Q: The target is Ribonuclease P protein component 2, from unclassified Candidatus Altiarchaeales.

Target sequence: MFGWFSMPKLLPKTLRERNRYIAFEVVSNQRPSRRDLVSSLWYYHLRLWGEYGASRSSLWLMDWDKEKARGIIKVNHKSVDDVRATLALTSKIDRDDALIHVLKVSGTLKKARQAISK

Starting minibinder sequence: SQEERIKRFRELKGKHDALVEEYKDFPGLSDLYLAYVARFKQLAALFEKVSKEYEEGPSERKATTLERILDNLEAILELMRDAAAKMEEEAANS

Predicted complex (target, then binder):
């Protein structure tokens, strides 16, 4: 008797959410506070993607080094392109002209932290 | 070097202007595409301003700023191409 049958897999079909970490630098005349940066990022992110699209990205500012004007954003892997667009189109932080330069997109927080510590 | 930065800028601006010209009469330009066009122009103007300031008084800070602007211009150009490709896909499917 050939055992072609294996028991059905009863494991749930889990779509694991994966995170990506975007190391970035802000170029502006003033070094923004964490609060002003977060407010600006969410202002532009909501304008581009709406509340559902913005919420879905799980965008979160993990690290902010004000002295170097460098930080790390956590996002889910499916929304990396949406957040890259948000970063590229962010033109003001607290009424100051700004641009945000992406240093690295990483699957691990460790590599993102290495990118901003340099 | 400043010569290399200016050469890179001219190349990026040329590619941007060619892309804008290619799509100038395209029906249904997306808001995202148009936002990238405007942002590129804004940063290109900033590059020219800081470039003049650099040539009048060079500094490492100004050189770094110019390189960051160039990196952003390149990233925006790539985003413009992606947005344009999506506009073409939608037109082809209608």
């Amino acid at each position: 008797m050939f055992g072609w049958f294996s028991m059905p897999k009863l494991l749930p079909k889990t779509l694991r959410e994966r995170n990506r970490y975007i190391a970035f630098e802000v170029v502006s005349n003033q070094r923004p506070s964490r609060r002003d940066l977060v407010s600006s990022l969410w202002y532009y992110h909501l304008r581009l993607w709406g509340e559902y699209g913005a919420s879905r990205s799980s965008l979160w500012l993990m690290d902010w080094d004000k002295e170097k004007a460098r930080g790390i954003i956590k996002v889910n892997h499916k929304s990396v392109d949406d957040v890259r667009a948000t970063l590229a189109l962010t033109s003001k932080i607290d009424r100051d002209d700004a641009l945000i330069h992406v240093l690295k997109v990483s699957g691990t927080l460790k590599k993102a932290r290495q990118a901003i510590s340099k | 070097s400043q010569e290399e930065r200016i050469k890179r800028f001219r190349e990026l601006k040329g590619k941007h202007d060619a892309l804008v010209e290619e799509y100038k009469d395209f029906p249904g330009l997306s808001d995202l595409y148009l936002a990238y066009v405007a942002r590129f122009k804004q940063l290109a103007a900033l590059f020219e301003k800081v470039s003049k300031e650099y040539e009048e008084g060079p500094s490492e800070r100004k050189a770094t700023t110019l390189e960051r602007i160039l990196d952003n211009l390149e990233a925006i150009l790539e985003l413009m191409r992606d947005a344009a490709a999506k506009m073409e896909e939608e037109a082809a499917n209608s």

However plausible they seem, the structures and binding effects described here are computed, not measured.

How does the binder mutation R39S fare?

A: It underperforms the starting design in silico by a wide margin. On the binder's second helix, R39 hydrogen-bonds to the backbone of target A88, T90 and A98 and rests against L89 and S91. With serine, the binder has no reliably predicted position on the target. Serine is probably too short to replace a side chain that donates several hydrogen bonds at once. The starting design remains the reference, the best design so far, on which each new mutant is built.

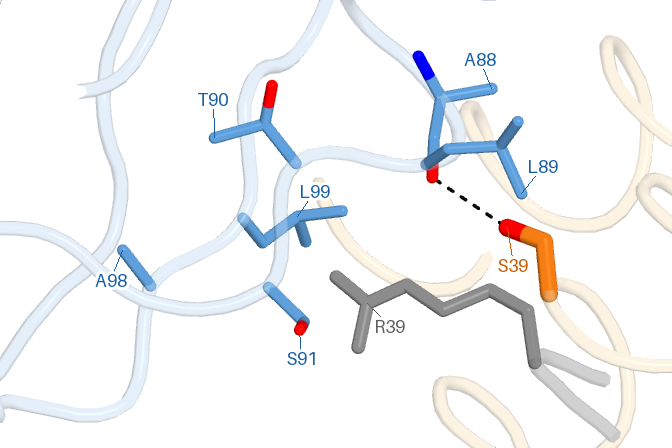
R39S is shown with the old side chain in gray, the new one in orange, and target A88, L89, T90, S91, A98 and L99 in blue. Here and below, any dashes link polar atoms that lie close in one sampled model; the text goes by what most predictions agree on, which may be fewer bonds.

Q: What about R68Y?

A: This mutant is superior by the score. R68, on the binder's third helix, forms a salt bridge with target E25 and touches V27 and H101, but lies near the target's positively charged R70. Tyrosine hydrogen-bonds to E25 and lies against E25, V27 and H101. The benefit may come from keeping those partners while removing the repulsion, even though binder N72 loses its hydrogen bond to the backbone of target I100. R68Y is carried forward in the new reference.

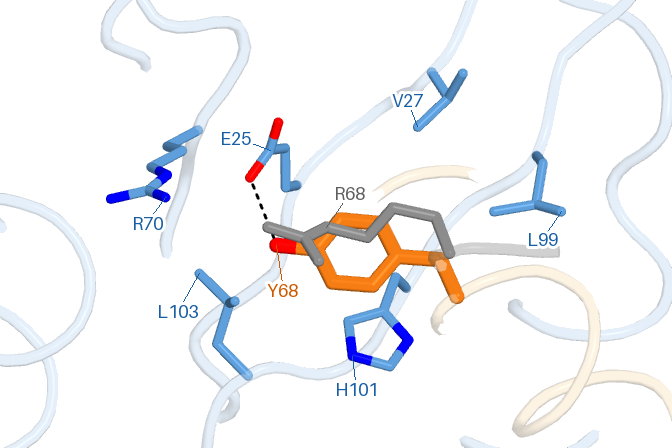
R68Y is drawn with target E25, V27, R70, L99, H101 and L103.

Q: With Y68 in place, what does R39S do?

A: It is far inferior to the reference by the score. Once the arginine and its bonds to the target backbone are gone, the prediction again fails to settle on a binding arrangement. The gain at binder position 68 evidently cannot make up for that loss.

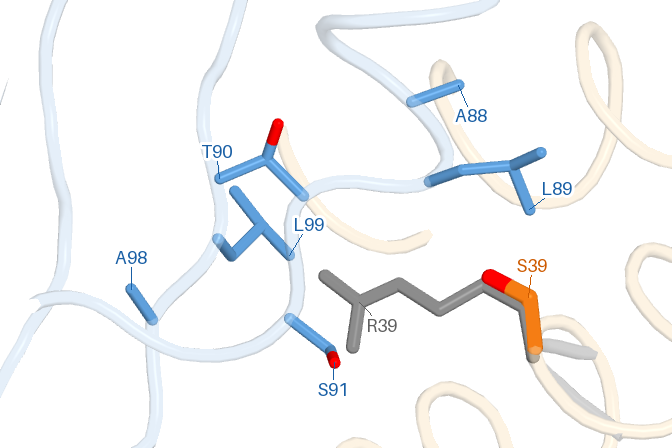
The R39S mutant is laid onto the earlier design's pose, beside target A88, L89, T90, S91 and A98.

Q: How does Y68S compare?

A: It underperforms in silico, so Y68 stays. Serine touches target H101 and hydrogen-bonds to it, but gives up the tyrosine's contacts with E25 and V27. Elsewhere, binder D71 gains a hydrogen bond to target H101, and binder N72 regains its bond to the target's I100 backbone. These additions seem insufficient to replace a ring that spans the patch.

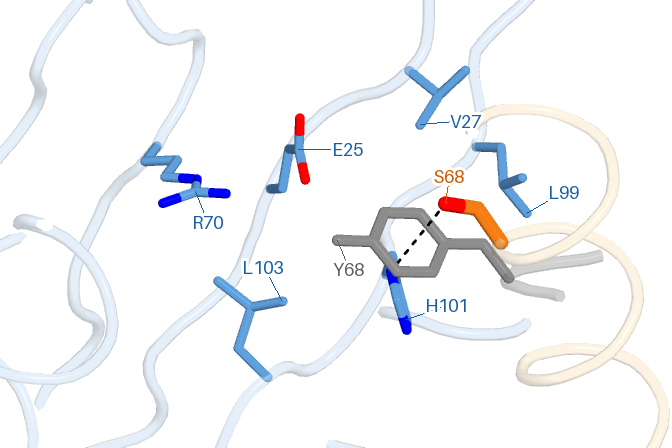
Y68S appears among target E25, V27, R70 and H101.

Q: And Y68N, at the same position?

A: That one underperforms heavily in silico and is set aside. Like serine, asparagine contacts and hydrogen-bonds to target H101 while losing E25 and V27, which suggests that H101 alone is a poor substitute. This mutant also lacks the extra bonds that neighboring binder residues make with Y68S, a possible reason for its larger drop.

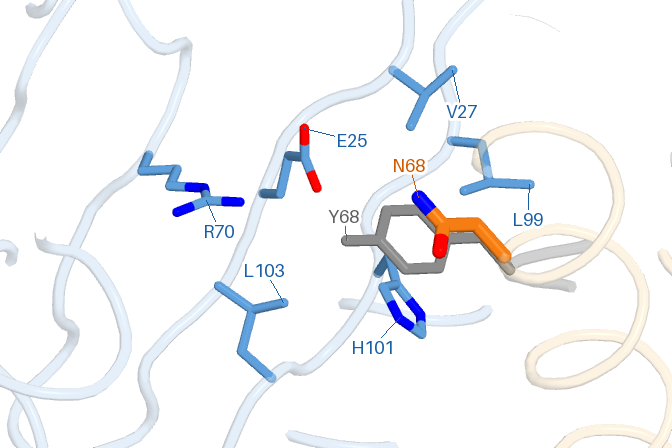
Target E25, V27, R70 and H101 surround the Y68N mutation.

Q: What happens with A85E in the binder?

A: It is about level with the reference by the score and is not kept. Binder position 85 lies toward the end of the third helix, where neither alanine nor glutamate makes a lasting contact with the target. The added charge presumably has little to interact with across the interface.

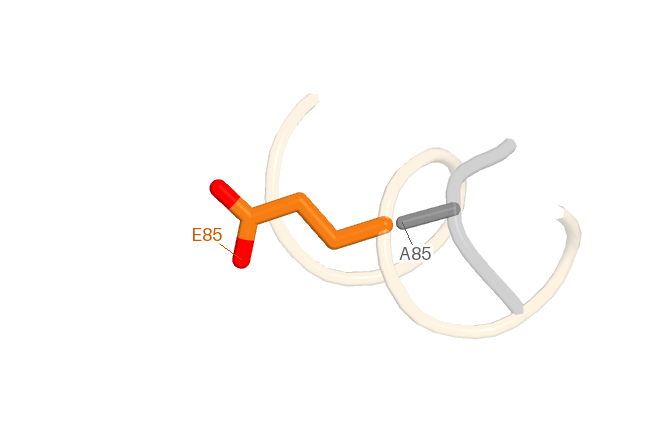
Binder mutation A85E is shown with no target residue near enough to draw.

Q: What is the result for R39D?

A: It is greatly inferior by the score, and the reference stands. The arginine's bonds to target A88, T90 and A98 give way to an uncertain placement of the binder. Aspartate is short and negatively charged, so it is probably a poor partner for backbone carbonyl oxygens, which need hydrogen-bond donors.

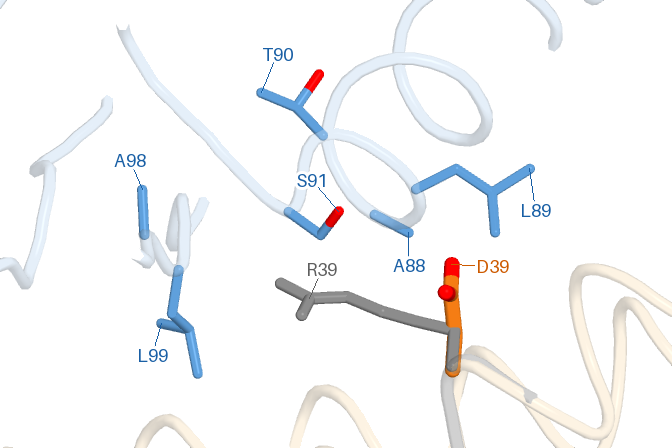
The R39D mutant is overlaid on the earlier design's pose, with target A88, L89, T90, S91 and A98.

Q: How does A35V do?

A: It performs much like the reference in silico, so A35 is retained. Either side chain at this second-helix position touches target L89. With valine, binder N72 bonds to the backbone of target I100 and binder I76 meets target A88, while binder R39 loses its bond to target A98. The larger side chain appears to be tolerated, and these shifts may offset one another.

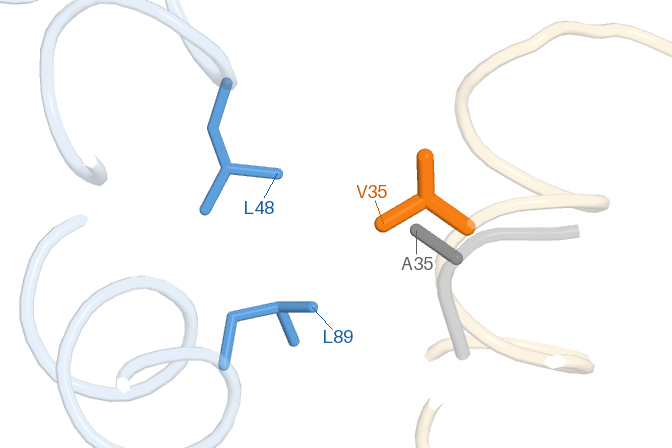
A35V is shown next to target L48 and L89.

Q: What does I69L give?

A: The mutant is essentially tied by the score and is not carried forward. Isoleucine and leucine both lean on target L99 from the third helix, and binder N72 picks up a hydrogen bond to target H101. Either shape of hydrophobic side chain seems adequate here, and the extra bond brings no evident advantage.

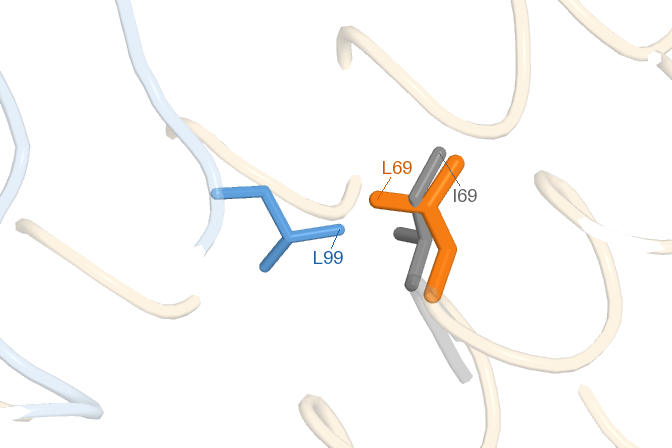
I69L is drawn beside target L99.

Q: How about R39Y?

A: It underperforms severely in silico, leaving the reference unchanged. Where arginine engages target A88 through S91 and A98, tyrosine yields no dependable model of the complex. Its rigid ring and single hydroxyl probably cannot reproduce the spread of hydrogen bonds made by arginine's guanidinium group.

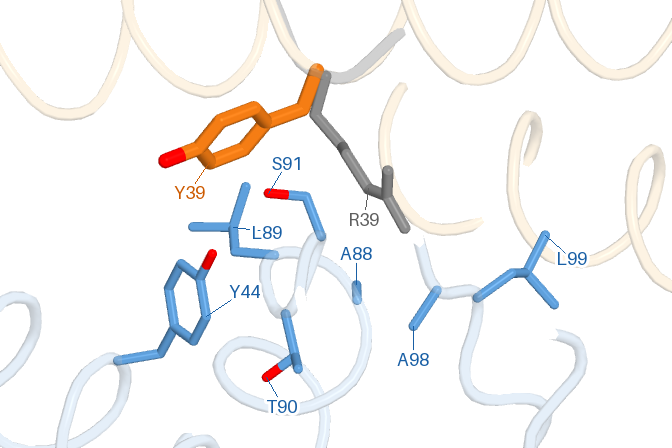
The R39Y mutant is placed on the earlier design's pose, near target Y44, A88, L89, T90, S91 and A98.

Q: Where does N72Q stand?

A: It is inferior by the score, so N72 stays. In the reference, this third-helix asparagine sits against target L99. Glutamine keeps that contact and adds a hydrogen bond to the backbone of target I100, so the contacts do not explain the decline. A longer, more flexible side chain may cost more to hold in place, but that is conjecture.

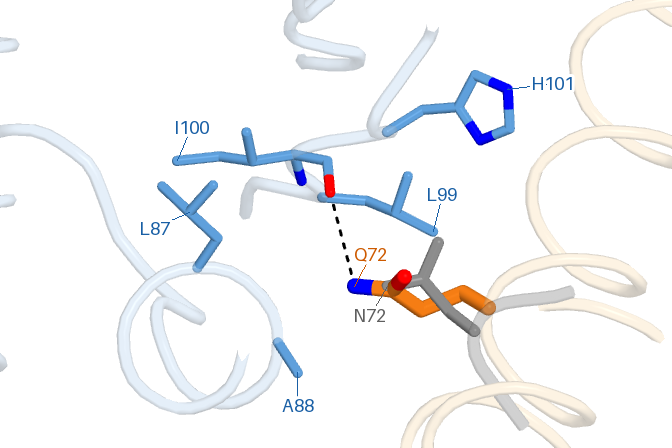
N72Q appears with target L87, A88, L99, I100 and H101.

Q: What is the effect of Y68F?

A: The mutant is far inferior by the score and is dropped. Tyrosine covers target E25, V27 and H101 and hydrogen-bonds to E25, whereas the phenylalanine mutant cannot be placed with confidence. The two side chains differ only by a hydroxyl, which points to the bond with E25 as important. A purely nonpolar ring may be a poor neighbor for that carboxylate.

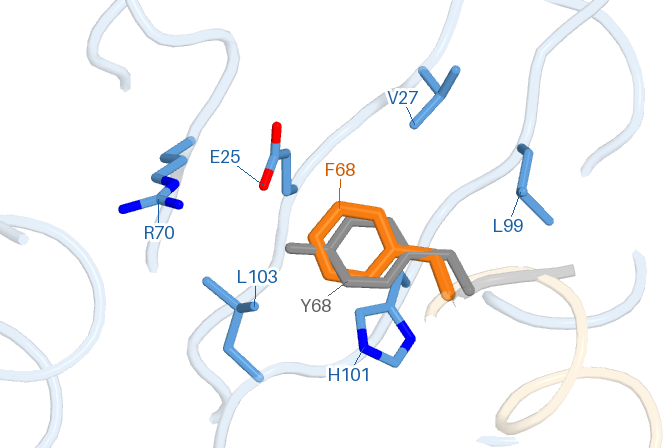
Y68F is pictured with target E25, V27, R70 and H101.

Q: And the binder mutation Y23M?

A: It is on a par with the reference in silico and is not adopted. Position 23 is on the first helix, and neither residue keeps in contact with the target, which probably explains the indifference. The bond from binder N72 to the backbone of target I100 reappears, without an apparent benefit.

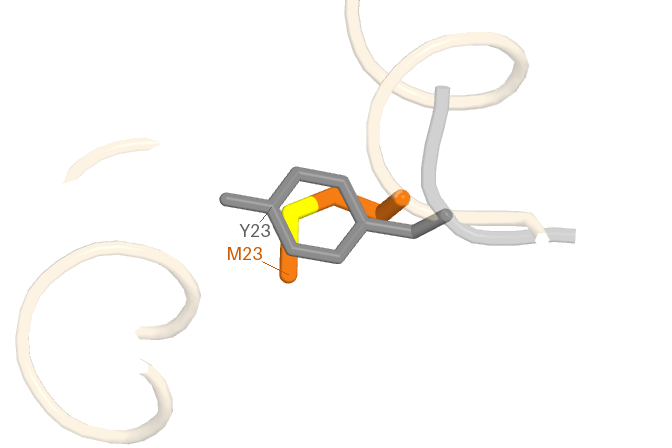
Y23M is shown without target residues, as none is close enough to be drawn.

Q: What comes of Y36L?

A: It outperforms the reference in silico. Both tyrosine and leucine press against target L89 from the second helix, and binder N72 regains its bond to the target's I100 backbone. That bond also appears in mutants that do no better, so the contacts alone do not account for the gain. Leucine may simply fit against L89 more comfortably than a bulky ring with a polar tip. The reference now carries Y36L and R68Y.

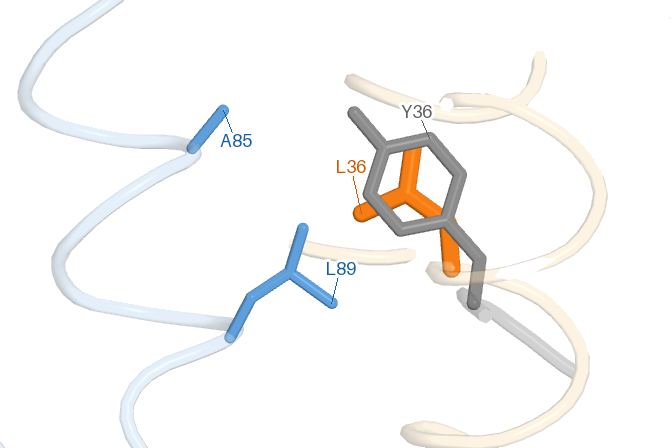
Y36L is drawn alongside target A85 and L89.

Q: How does R39Y behave on this reference?

A: It is again much inferior by the score, and R39 stays. The arginine's network with target A88, T90 and A98 is lost, and no convincing arrangement takes its place. Having leucine nearby at binder position 36 does not appear to lessen the dependence on those bonds.

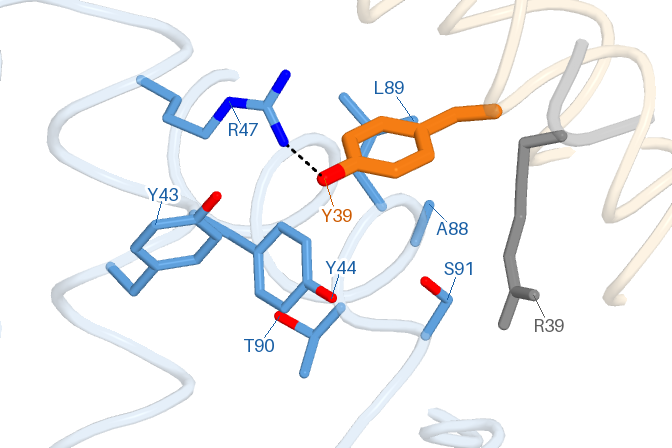
R39Y is shown with target Y43, Y44, R47, A88, L89, T90 and S91.

Q: And R39W?

A: It too underperforms sharply in silico and is discarded. Arginine both bonds to the target backbone and lies along target L89 and S91, while tryptophan leaves the binding geometry unresolved. Tryptophan has plenty of surface but only one side-chain donor, so bulk is apparently no replacement for arginine's chemistry.

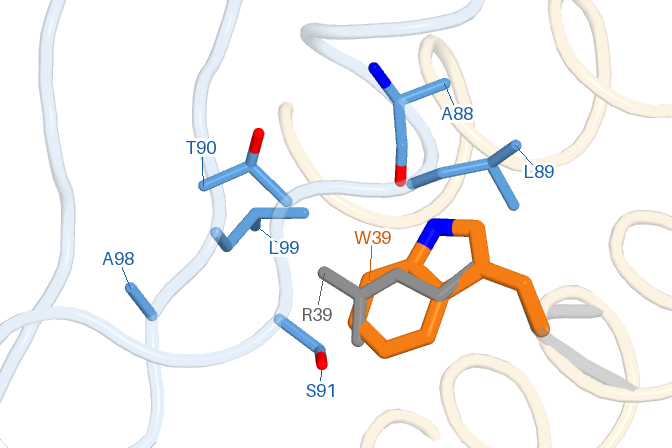
The R39W mutant is superimposed on the earlier design's pose, by target A88, L89, T90, S91 and A98.

Q: How does L79M turn out?

A: It is superior by the score and becomes the reference. On the third helix, L79 touches only target A85, whereas methionine reaches target R84, A85 and A88. Binder I76 also comes into contact with target A88. The longer, unbranched side chain probably adapts better to the surface of this target helix, where small alanines leave room to approach.

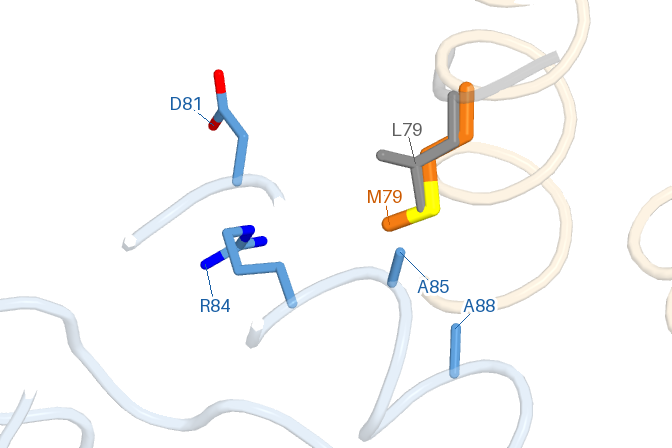
L79M appears beside target D81, R84, A85 and A88.

Q: Which design is best overall?

A: The one combining Y36L, R68Y and L79M. It far outperforms the starting design in silico, and its interface is predicted with confidence.

Final sequence: SQEERIKRFRELKGKHDALVEEYKDFPGLSDLYLALVARFKQLAALFEKVSKEYEEGPSERKATTLEYILDNLEAILEMMRDAAAKMEEEAANS

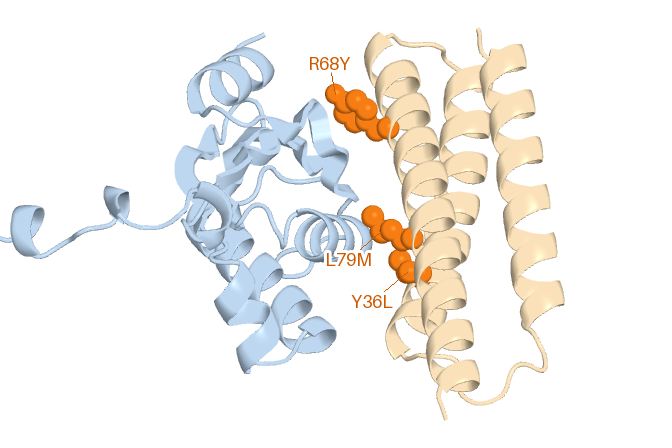
The whole final complex is shown with the target in pale blue, the binder in pale orange, and the side chains that differ from the start as orange spheres.

Q: What does this target want from a binder?

A: The predictions favor two anchors. One is arginine at binder position 39, bonding to the backbone of target A88, T90 and A98. Serine, aspartate, tyrosine and tryptophan all do far worse there. The other is tyrosine at binder position 68, with its ring against target V27 and H101 and a hydrogen bond to E25. It is preferred to arginine, which puts a positive charge near target R70, to the shorter serine and asparagine, and to phenylalanine, which lacks the hydroxyl.

Around these anchors, the models favor nonaromatic hydrophobic side chains: binder L36 against target L89, and binder M79 across target R84, A85 and A88. At binder position 72, beside target L99 and I100, asparagine is preferred to glutamine. In the final model, binder L43 also touches target L99 and binder R61 forms a salt bridge with target E25, though no mutant tests either.

There is latitude for alanine or valine at binder position 35 and isoleucine or leucine at 69, and the mutations at 23 and 85, away from the interface, make little difference. For predicted binding, the things to avoid are replacing R39, losing the reach or the hydroxyl of Y68, and assuming that an extra hydrogen bond is an improvement in itself.